Mutations in a nanobody designed against an enterococcal GyrI-like protein

The starting design was a nanobody (VHH) of 119 residues, set against a strand-rich face of a GyrI-like small molecule binding domain-containing protein from Enterococcus. All structures and binding effects were predicted in silico, and none was measured. Numbering runs sequentially along each chain and follows no antibody scheme.

Target sequence: MFEPTKPRHSDVPFDVVPEHMQQEIWHMIFMRPMKGLPLTSPQRFHFFKNKIAGTLSVVYSQSDPYFSDGITAPYVEAYKDIEFPKAMYVYDDGNELLMTLDEKPV

Starting nanobody sequence: QVQLVESGGGLVQPGGSLRLSCAASGSSFRIYLMGWYRQAPGEQRESVASMSSGGRSTYADSVKGRFTISRDNAKNTVALQMNSLKPEDTAVYYCHAIALVDDDYEEYWGQGTQVTVSS

Predicted starting complex, target first:
């Protein structure tokens, strides 16, 4: 179960994933392609910095039912020195949506 | 290993069109974020367009409205339709993929295909 209109909360520090990027990630969930598919926990986000081309890619996915989304954009100067985490997750915990770096074991 | 094979480059006059194609192989294609980059001599490689398996596309501002990225998930291909070509679009164009390998994302590049826009 994942209801995208629930109140949102993030325990991800802004020096790990900048606030603007966290806002874009919330927006990706809201504006996801294939809106007819059921949402499940977690929504997964993977980051990839391409230092050769100066781009950041964010791959957004869900396992079952499967879908994938993503963006690639030039990163702004403020992101140049940020080491993004490998992955980030958004869970529906029943009361709210939680953005976190911690993958839950179940 | 993911392999990317590009085709469709060539010489074209200003205002002309070309269609680039890239075939991708590998075991985890369903989550590939595919893209096109370009590099002119002496320049840094730059992003041109990208497309997720779910169909979200992005474009560099310099190509918006002229270039269209598309994807055929059944054939594991991505294409770049380039219209209204300008001399500034002259570059080697590279297919690019971010692919899932053993629960990690890895980057792959094609060999490049030359596009030359000249009278």
């Amino acid at each position: 179960m994942f209801e995208p209109t629930k109140p949102r909360h993030s325990d991800v520090p802004f020096d790990v994933v900048p606030e603007h990027m966290q806002q874009e990630i919330w927006h990706m969930i809201f504006m996801r392609p294939m809106k007819g598919l059921p949402l499940t926990s977690p929504q997964r986000f993977h980051f990839f910095k391409n230092k050769i081309a100066g781009t950041l890619s964010v791959v957004y996915s869900q396992s079952d039912p499967y879908f994938s989304d993503g963006i690639t954009a030039p990163y702004v100067e403020a992101y140049k020195d940020i080491e993004f985490p490998k992955a980030m997750y958004v869970y529906d915990d029943g009361n709210e949506l939680l953005m976190t770096l911690d993958e839950k074991p179940v | 290993q993911v392999q990317l094979v590009e085709s469709g480059g060539g010489l074209v006059q200003p205002g002309g069109s070309l269609r680039l194609s890239c075939a991708a192989s590998g075991s985890s294609f369903r989550i590939y974020l595919m893209g096109w980059y370009r590099q002119a001599p002496g320049e840094q490689r730059e992003s041109v367009a990208s497309m997720s398996s779910g169909g979200r596309s992005t474009y560099a501002d310099s190509v918006k409205g002229r270039f269209t990225i598309s994807r055929d998930n059944a054939k594991n291909t991505v294409a770049l339709q380039m219209n209204s070509l300008k001399p500034e679009d002259t570059a080697v164009y590279y297919c690019h993929a971010i692919a899932l390998v053993d629960d990690d994302y890895e980057e792959y590049w094609g060999q490049g295909t030359q596009v030359t826009v000249s009278s």

The binder's CDR2 lay along a target strand, with Gly54 hydrogen bonded backbone to backbone with target Ser68, Ser52 and Arg56 engaging target Asp69, and Thr58 reaching target Ile71 and Thr72. In CDR1, Ile31 rested on target Tyr66, and Leu33 on target Val59 and Gly70. CDR3 covered target His46, Phe48 and Val59 and made polar contacts with target Asn50 and Lys86. Framework residues Tyr37 and Gln44 met the target around Ile52, Ala53 and Thr55. Each trial mutated the running best, initially this design, and was compared with it.

Trial 1 made Ser53Asp in CDR2, where the serine only grazed target Tyr66 and Ser68. With this mutation, predicted affinity climbed, and the variant became the running best. Asp53 hydrogen bonded to both residues, and binder Tyr32 settled against target Tyr66, although binder Glu107 lost its bond to target Asn50. The longer carboxylate probably reached partners that serine could not.

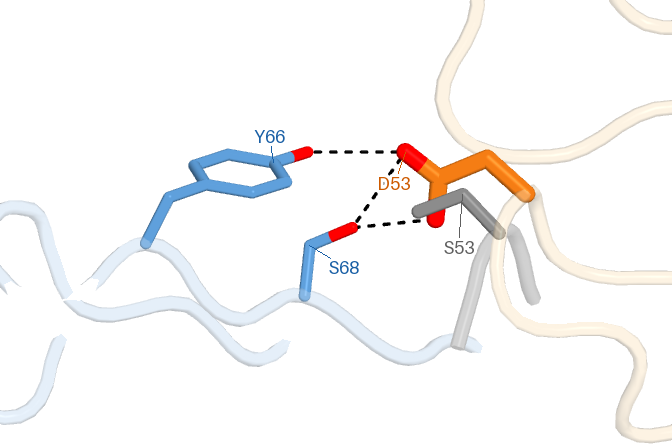
Ser53Asp is shown beside target Tyr66 and Ser68, with the old side chain gray, the new one orange and target residues blue. Dashes in these pictures mark polar contacts in a single prediction; the description keeps to bonds found in a majority of the models.

Trial 2 made Arg56Lys in CDR2, where the arginine lay against target Asp69 and formed a salt bridge with it. The sequence containing lysine was predicted to bind more loosely and was set aside. No reliable pose emerged, so its contacts could not be read. Since lysine kept the positive charge, charge alone appeared insufficient here.

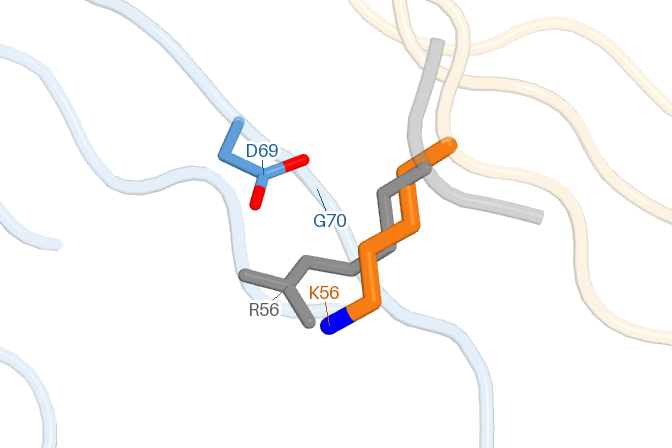
Arg56Lys is shown with target Asp69 and Gly70.

Trial 3 made Glu107Ile in CDR3, where the glutamate rested on target Phe48. According to the model, this likely diminished binding, and Glu107 was retained. Isoleucine also rested on Phe48, but framework Gln44 and Arg45 lost contact with target Ala53. A more hydrophobic side chain brought no new partner and may have shifted the framework's seating.

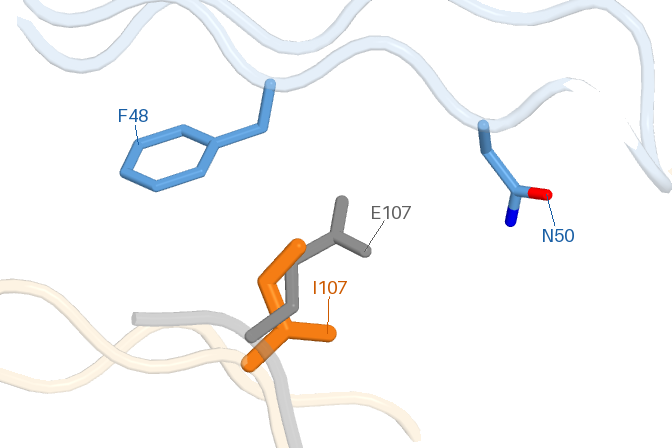
Glu107Ile is shown with target Phe48 and Asn50.

Trial 4 made Tyr32His in CDR1, where the tyrosine contacted target Val59, Tyr66 and Ser68. The mutation was a computed gain for binding and was carried forward. Histidine kept all those contacts and added a hydrogen bond to Ser68. Its smaller ring plausibly preserved the packing while placing a nitrogen within reach of the serine.

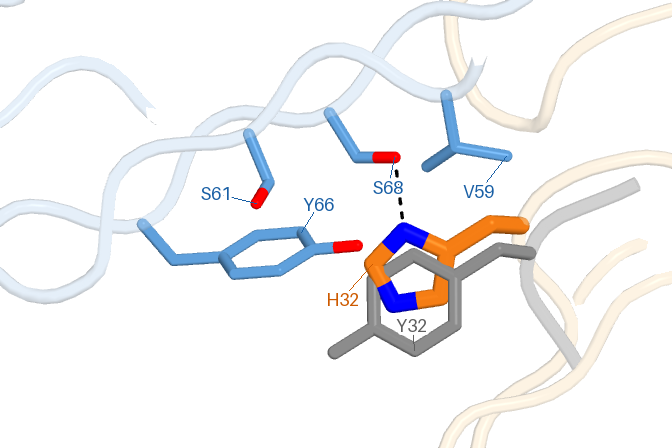
Tyr32His is shown with target Val59, Ser61, Tyr66 and Ser68.

Trial 5 made Arg30Tyr/Tyr105His. In CDR1, Arg30 leaned on target Tyr66; in CDR3, Tyr105 covered target His46, Phe48 and Val59 and hydrogen bonded to target Ser61. The predicted verdict was essentially no change, and neither mutation was kept. Tyr30 packed against Tyr66 and hydrogen bonded to it, while His105 bonded to His46 and stayed on Phe48 but no longer reached Val59 or Ser61. Binder His32 lost its packing on target Ser68, and binder Gln44 its bond to the target Ile52 backbone. Gains and losses may have cancelled, but the mutations were not tested separately.

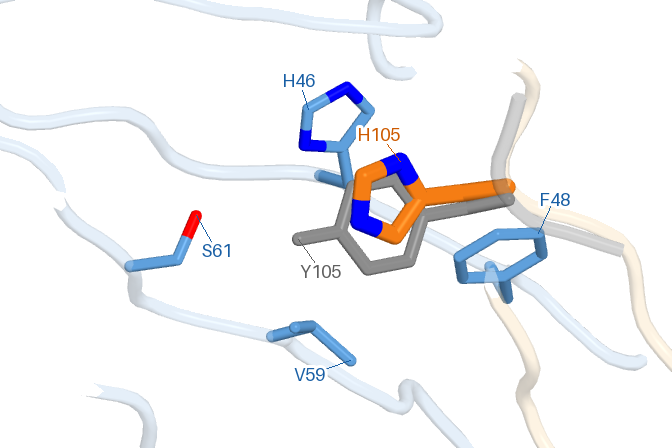
Tyr105His is shown with target His46, Phe48, Val59 and Ser61.

Trial 6 made Ile98Leu in CDR3, where the isoleucine spanned target Phe48 and Val59. With leucine in place, predicted affinity slipped, and the running best stood. Leu98 touched Phe48 but not Val59. The two side chains are isomers, which suggested that branching close to the backbone suited this hydrophobic patch.

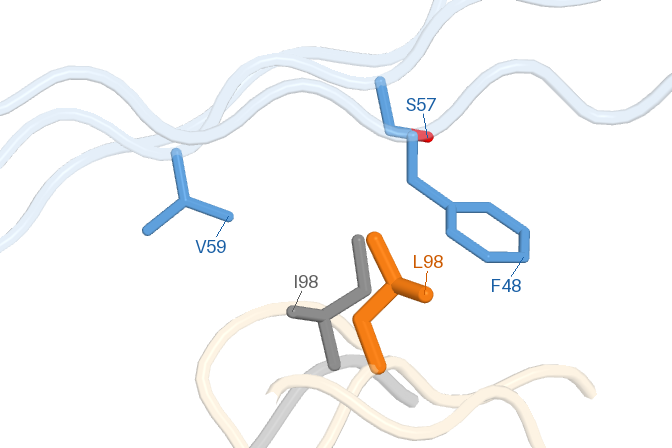
Ile98Leu is shown with target Phe48, Ser57 and Val59.

Trial 7 made Leu33Ile in CDR1, where the leucine sat over target Gly70. This sequence was predicted to bind with about the same tightness and was not adopted. Ile33 contacted both Gly70 and target Ile71, and binder Arg56 also reached Ile71. However, binder His32 lost its packing on target Ser68, and binder Asp53 its bond to target Tyr66. The site seemed to accept either aliphatic shape at this size.

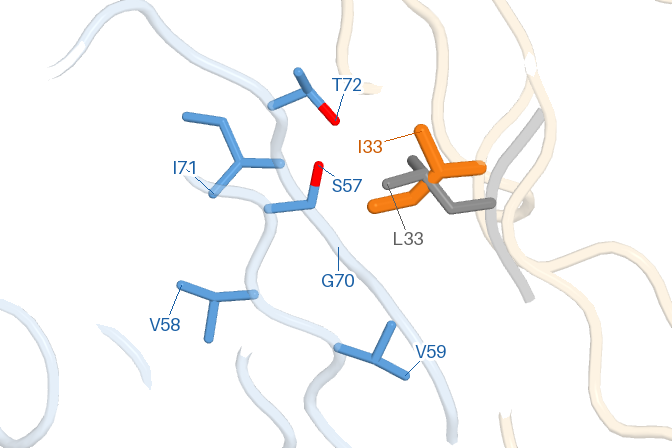
Leu33Ile is shown with target Val59, Gly70, Ile71 and Thr72.

Trial 8 made Arg56Gln, replacing the CDR2 arginine that was paired with target Asp69. The model indicated that binding was likely diminished, and the arginine stayed. Glutamine still lay against Asp69, but no hydrogen bond replaced the salt bridge. Simple contact with the aspartate was apparently not enough.

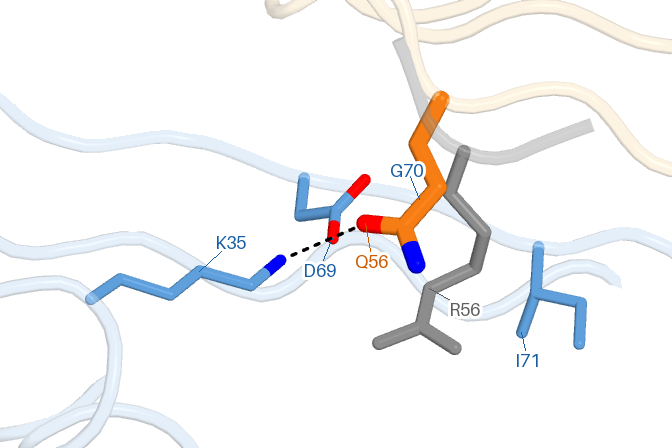
Arg56Gln is shown with target Lys35, Asp69, Gly70 and Ile71.

Trial 9 made Thr58Asn in CDR2. In the running best, the threonine touched target Ile71 but no longer bonded to target Thr72. The mutation counted as a predicted gain and joined the running best. Asn58 kept the Ile71 contact and hydrogen bonded to the Thr72 backbone. Binder Ser50 also bonded to that backbone, and both it and binder Tyr37 packed on Thr72, while binder Arg45 left target Ala53. An amide suits exposed backbone groups and probably drew this part of the binder closer to the strand.

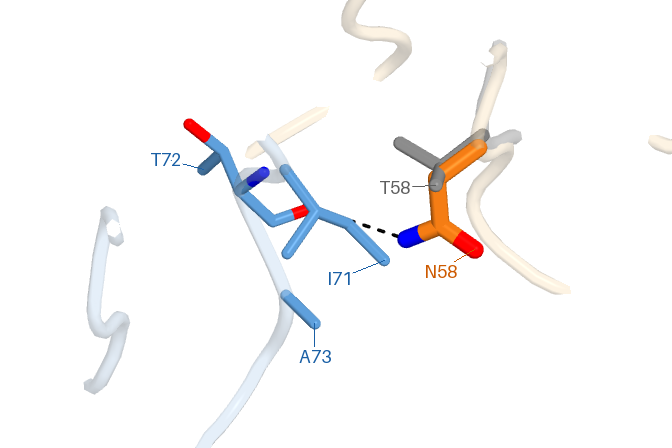
Thr58Asn is shown with target Ile71, Thr72 and Ala73.

Trial 10 made Arg56Pro, at the CDR2 position whose arginine still bridged to target Asp69. The computed verdict was severe impairment, and the variant was dropped. Proline held no stable contact with the target. Binder His32 gained a bond to target Tyr66, but binder Tyr37 and Ser50 both came away from target Thr72. Proline cannot donate a hydrogen bond to the aspartate, and its rigid backbone may also have distorted CDR2.

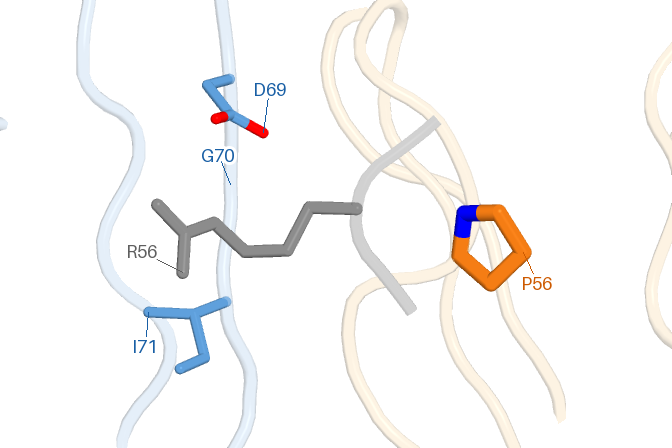
Arg56Pro is shown with target Asp69, Gly70 and Ile71.

Trial 11 made Leu33Tyr in CDR1, where the leucine now lay on target Gly70 and Ile71. Predicted affinity fell steeply, and the leucine was retained. The variant could not be placed on the target with confidence. Because isoleucine had been tolerated, the aromatic ring was probably too large for the space above the strand.

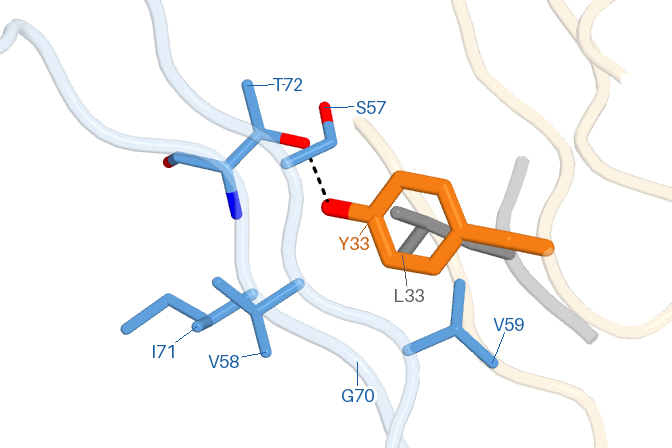
Leu33Tyr is shown with target Val59, Gly70, Ile71 and Thr72.

Trial 12 made Ser50Lys in CDR2, where the serine sat against target Thr72 and hydrogen bonded to its backbone. The lysine-containing sequence was predicted to bind far more loosely and was discarded. Its pose was too uncertain to assign contacts. A long, charged side chain presumably could not fit where a small hydroxyl had approached the backbone.

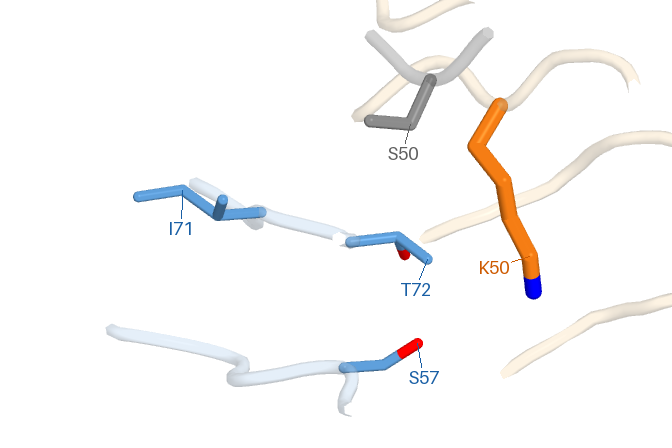
Ser50Lys is shown with target Ser57, Ile71 and Thr72.

Trial 13 made Gly54Ala/Leu100Glu. In CDR2, Gly54 by now made only marginal contact with target Ser68; in CDR3, Leu100 had no consistent target partner. By the model's account, the pair likely enhanced binding greatly, and both were carried forward. Ala54 formed a backbone-to-backbone hydrogen bond with Ser68 and packed on target Asp69, whereas Glu100 also lacked a steady partner. Binder Asp53 exchanged its bonds to target Tyr66 and Ser68 for packing on Ser68, and binder Tyr105 left target Val59. Alanine may have steadied the loop, and glutamate may have suited a solvent-facing position, but neither could be credited alone.

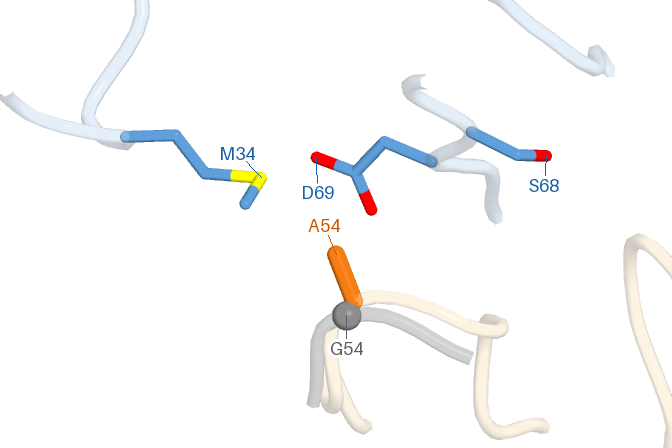
Gly54Ala is shown with target Met34, Ser68 and Asp69.

Trial 14 made Glu106Tyr in CDR3, where the glutamate brushed target Phe48 and Lys86. The mutation was computed to be essentially neutral for binding and was not kept. Tyrosine only skimmed Phe48. This position probably lay too far toward the rim for either a charge or a ring to contribute much.

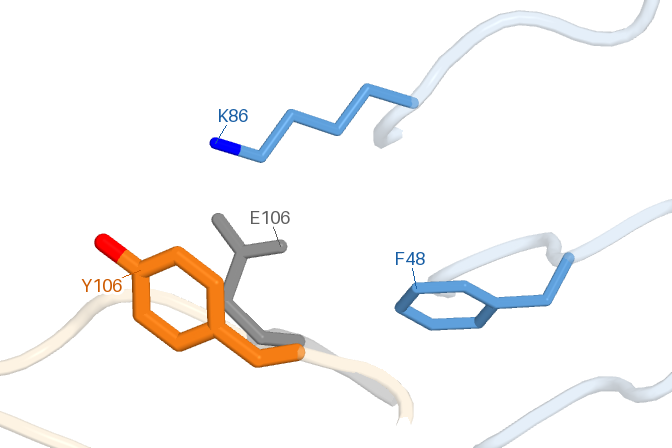
Glu106Tyr is shown with target Phe48 and Lys86.

Trial 15 made Leu33Tyr in the updated running best, where the CDR1 leucine contacted target Val59, Gly70 and Ile71. The predicted verdict was again severe impairment, and Leu33 remained. Tyr33 left Val59, lay along target Gly70, Ile71 and Thr72, and hydrogen bonded to Thr72, including its backbone. Binder Gln44 and Arg45 gained contacts at target Ile52 and Ala53, but binder Tyr37 and Ser50 lost their hold on Thr72. The bulky ring seemed to form its own bonds by displacing better-placed neighbors.

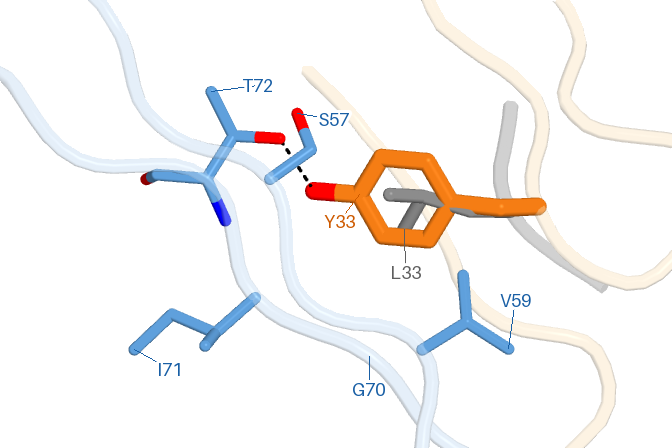
Leu33Tyr is shown with target Ser57, Val59, Gly70, Ile71 and Thr72.

Trial 16 made His32Phe/Ser52Phe. In CDR1, His32 contacted target Val59, Tyr66 and Ser68 and hydrogen bonded to the serine; in CDR2, Ser52 lay on target Asp69 and Gly70 and hydrogen bonded to the aspartate. With both mutations, predicted affinity dropped sharply, and neither was adopted. The phenylalanines kept the packing, with Phe52 extending to target Ile71, but both hydrogen bonds vanished. Binder Leu33 came off Gly70 and Ile71, and binder Tyr37 off target Thr72. Binder Asp53 regained its bonds to Tyr66 and Ser68, and binder Arg45 touched target Ile52. Lost polar contacts and crowding were both plausible causes, and the share of each mutation was unresolved.

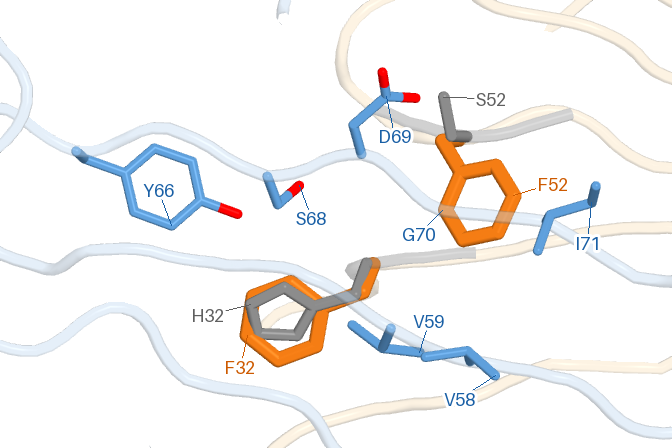
His32Phe/Ser52Phe is shown with target Val59, Tyr66, Ser68, Asp69, Gly70 and Ile71.

Trial 17 made Arg56His in CDR2, where the arginine retained its salt bridge to target Asp69. The sequence containing histidine was predicted to bind about as tightly, and the running best was unchanged. His56 lay against Asp69 and hydrogen bonded to it. Taken with the lysine, glutamine and proline variants, which were made in earlier backgrounds, this suggested that a well-placed donor to the aspartate mattered more than formal charge.

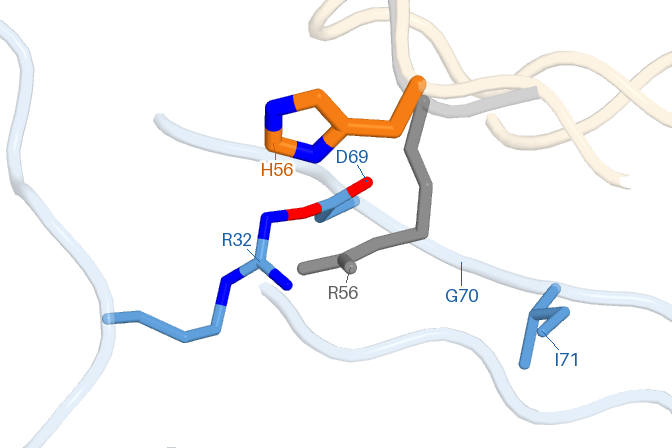
Arg56His is shown with target Arg32, Asp69, Gly70 and Ile71.

The best design overall came from trial 13 and carried Tyr32His/Ser53Asp/Gly54Ala/Thr58Asn/Leu100Glu. It was predicted to bind far better than the starting design, and its interface was modelled with confidence.

Final nanobody sequence: QVQLVESGGGLVQPGGSLRLSCAASGSSFRIHLMGWYRQAPGEQRESVASMSDAGRSNYADSVKGRFTISRDNAKNTVALQMNSLKPEDTAVYYCHAIAEVDDDYEEYWGQGTQVTVSS

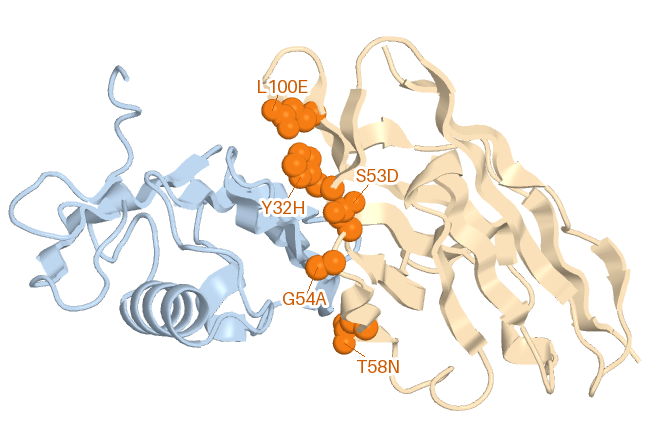
The whole final complex is shown with the target pale blue, the binder pale orange and the side chains that differ from the start as orange spheres.

The predictions favored a binder that followed the target strand from Ser68 to Thr72 closely, mostly with compact side chains and well-placed hydrogen bonds. Target Ser68 was served by His32 and the backbone of Ala54, target Asp69 by Ser52 and by arginine or histidine at binder position 56, and the target Thr72 backbone by Ser50 and Asn58. Aspartate was preferred to serine at binder position 53, although its hydrogen bonds did not persist. Alanine at 54 and glutamate at 100 were supported only as a pair.

Hydrophobic contact called for fit more than bulk: leucine or isoleucine at binder position 33, over target Gly70 and Ile71, and isoleucine at 98, across target Phe48 and Val59. Binder Tyr105 and Glu107 completed the cover of Phe48, and framework Tyr37 held target Ala53, Thr55 and Thr72. The predictions disfavored tyrosine at binder position 33, lysine at 50, phenylalanines at 32 and 52 together, leucine at 98, isoleucine at 107, and lysine, glutamine or especially proline at 56.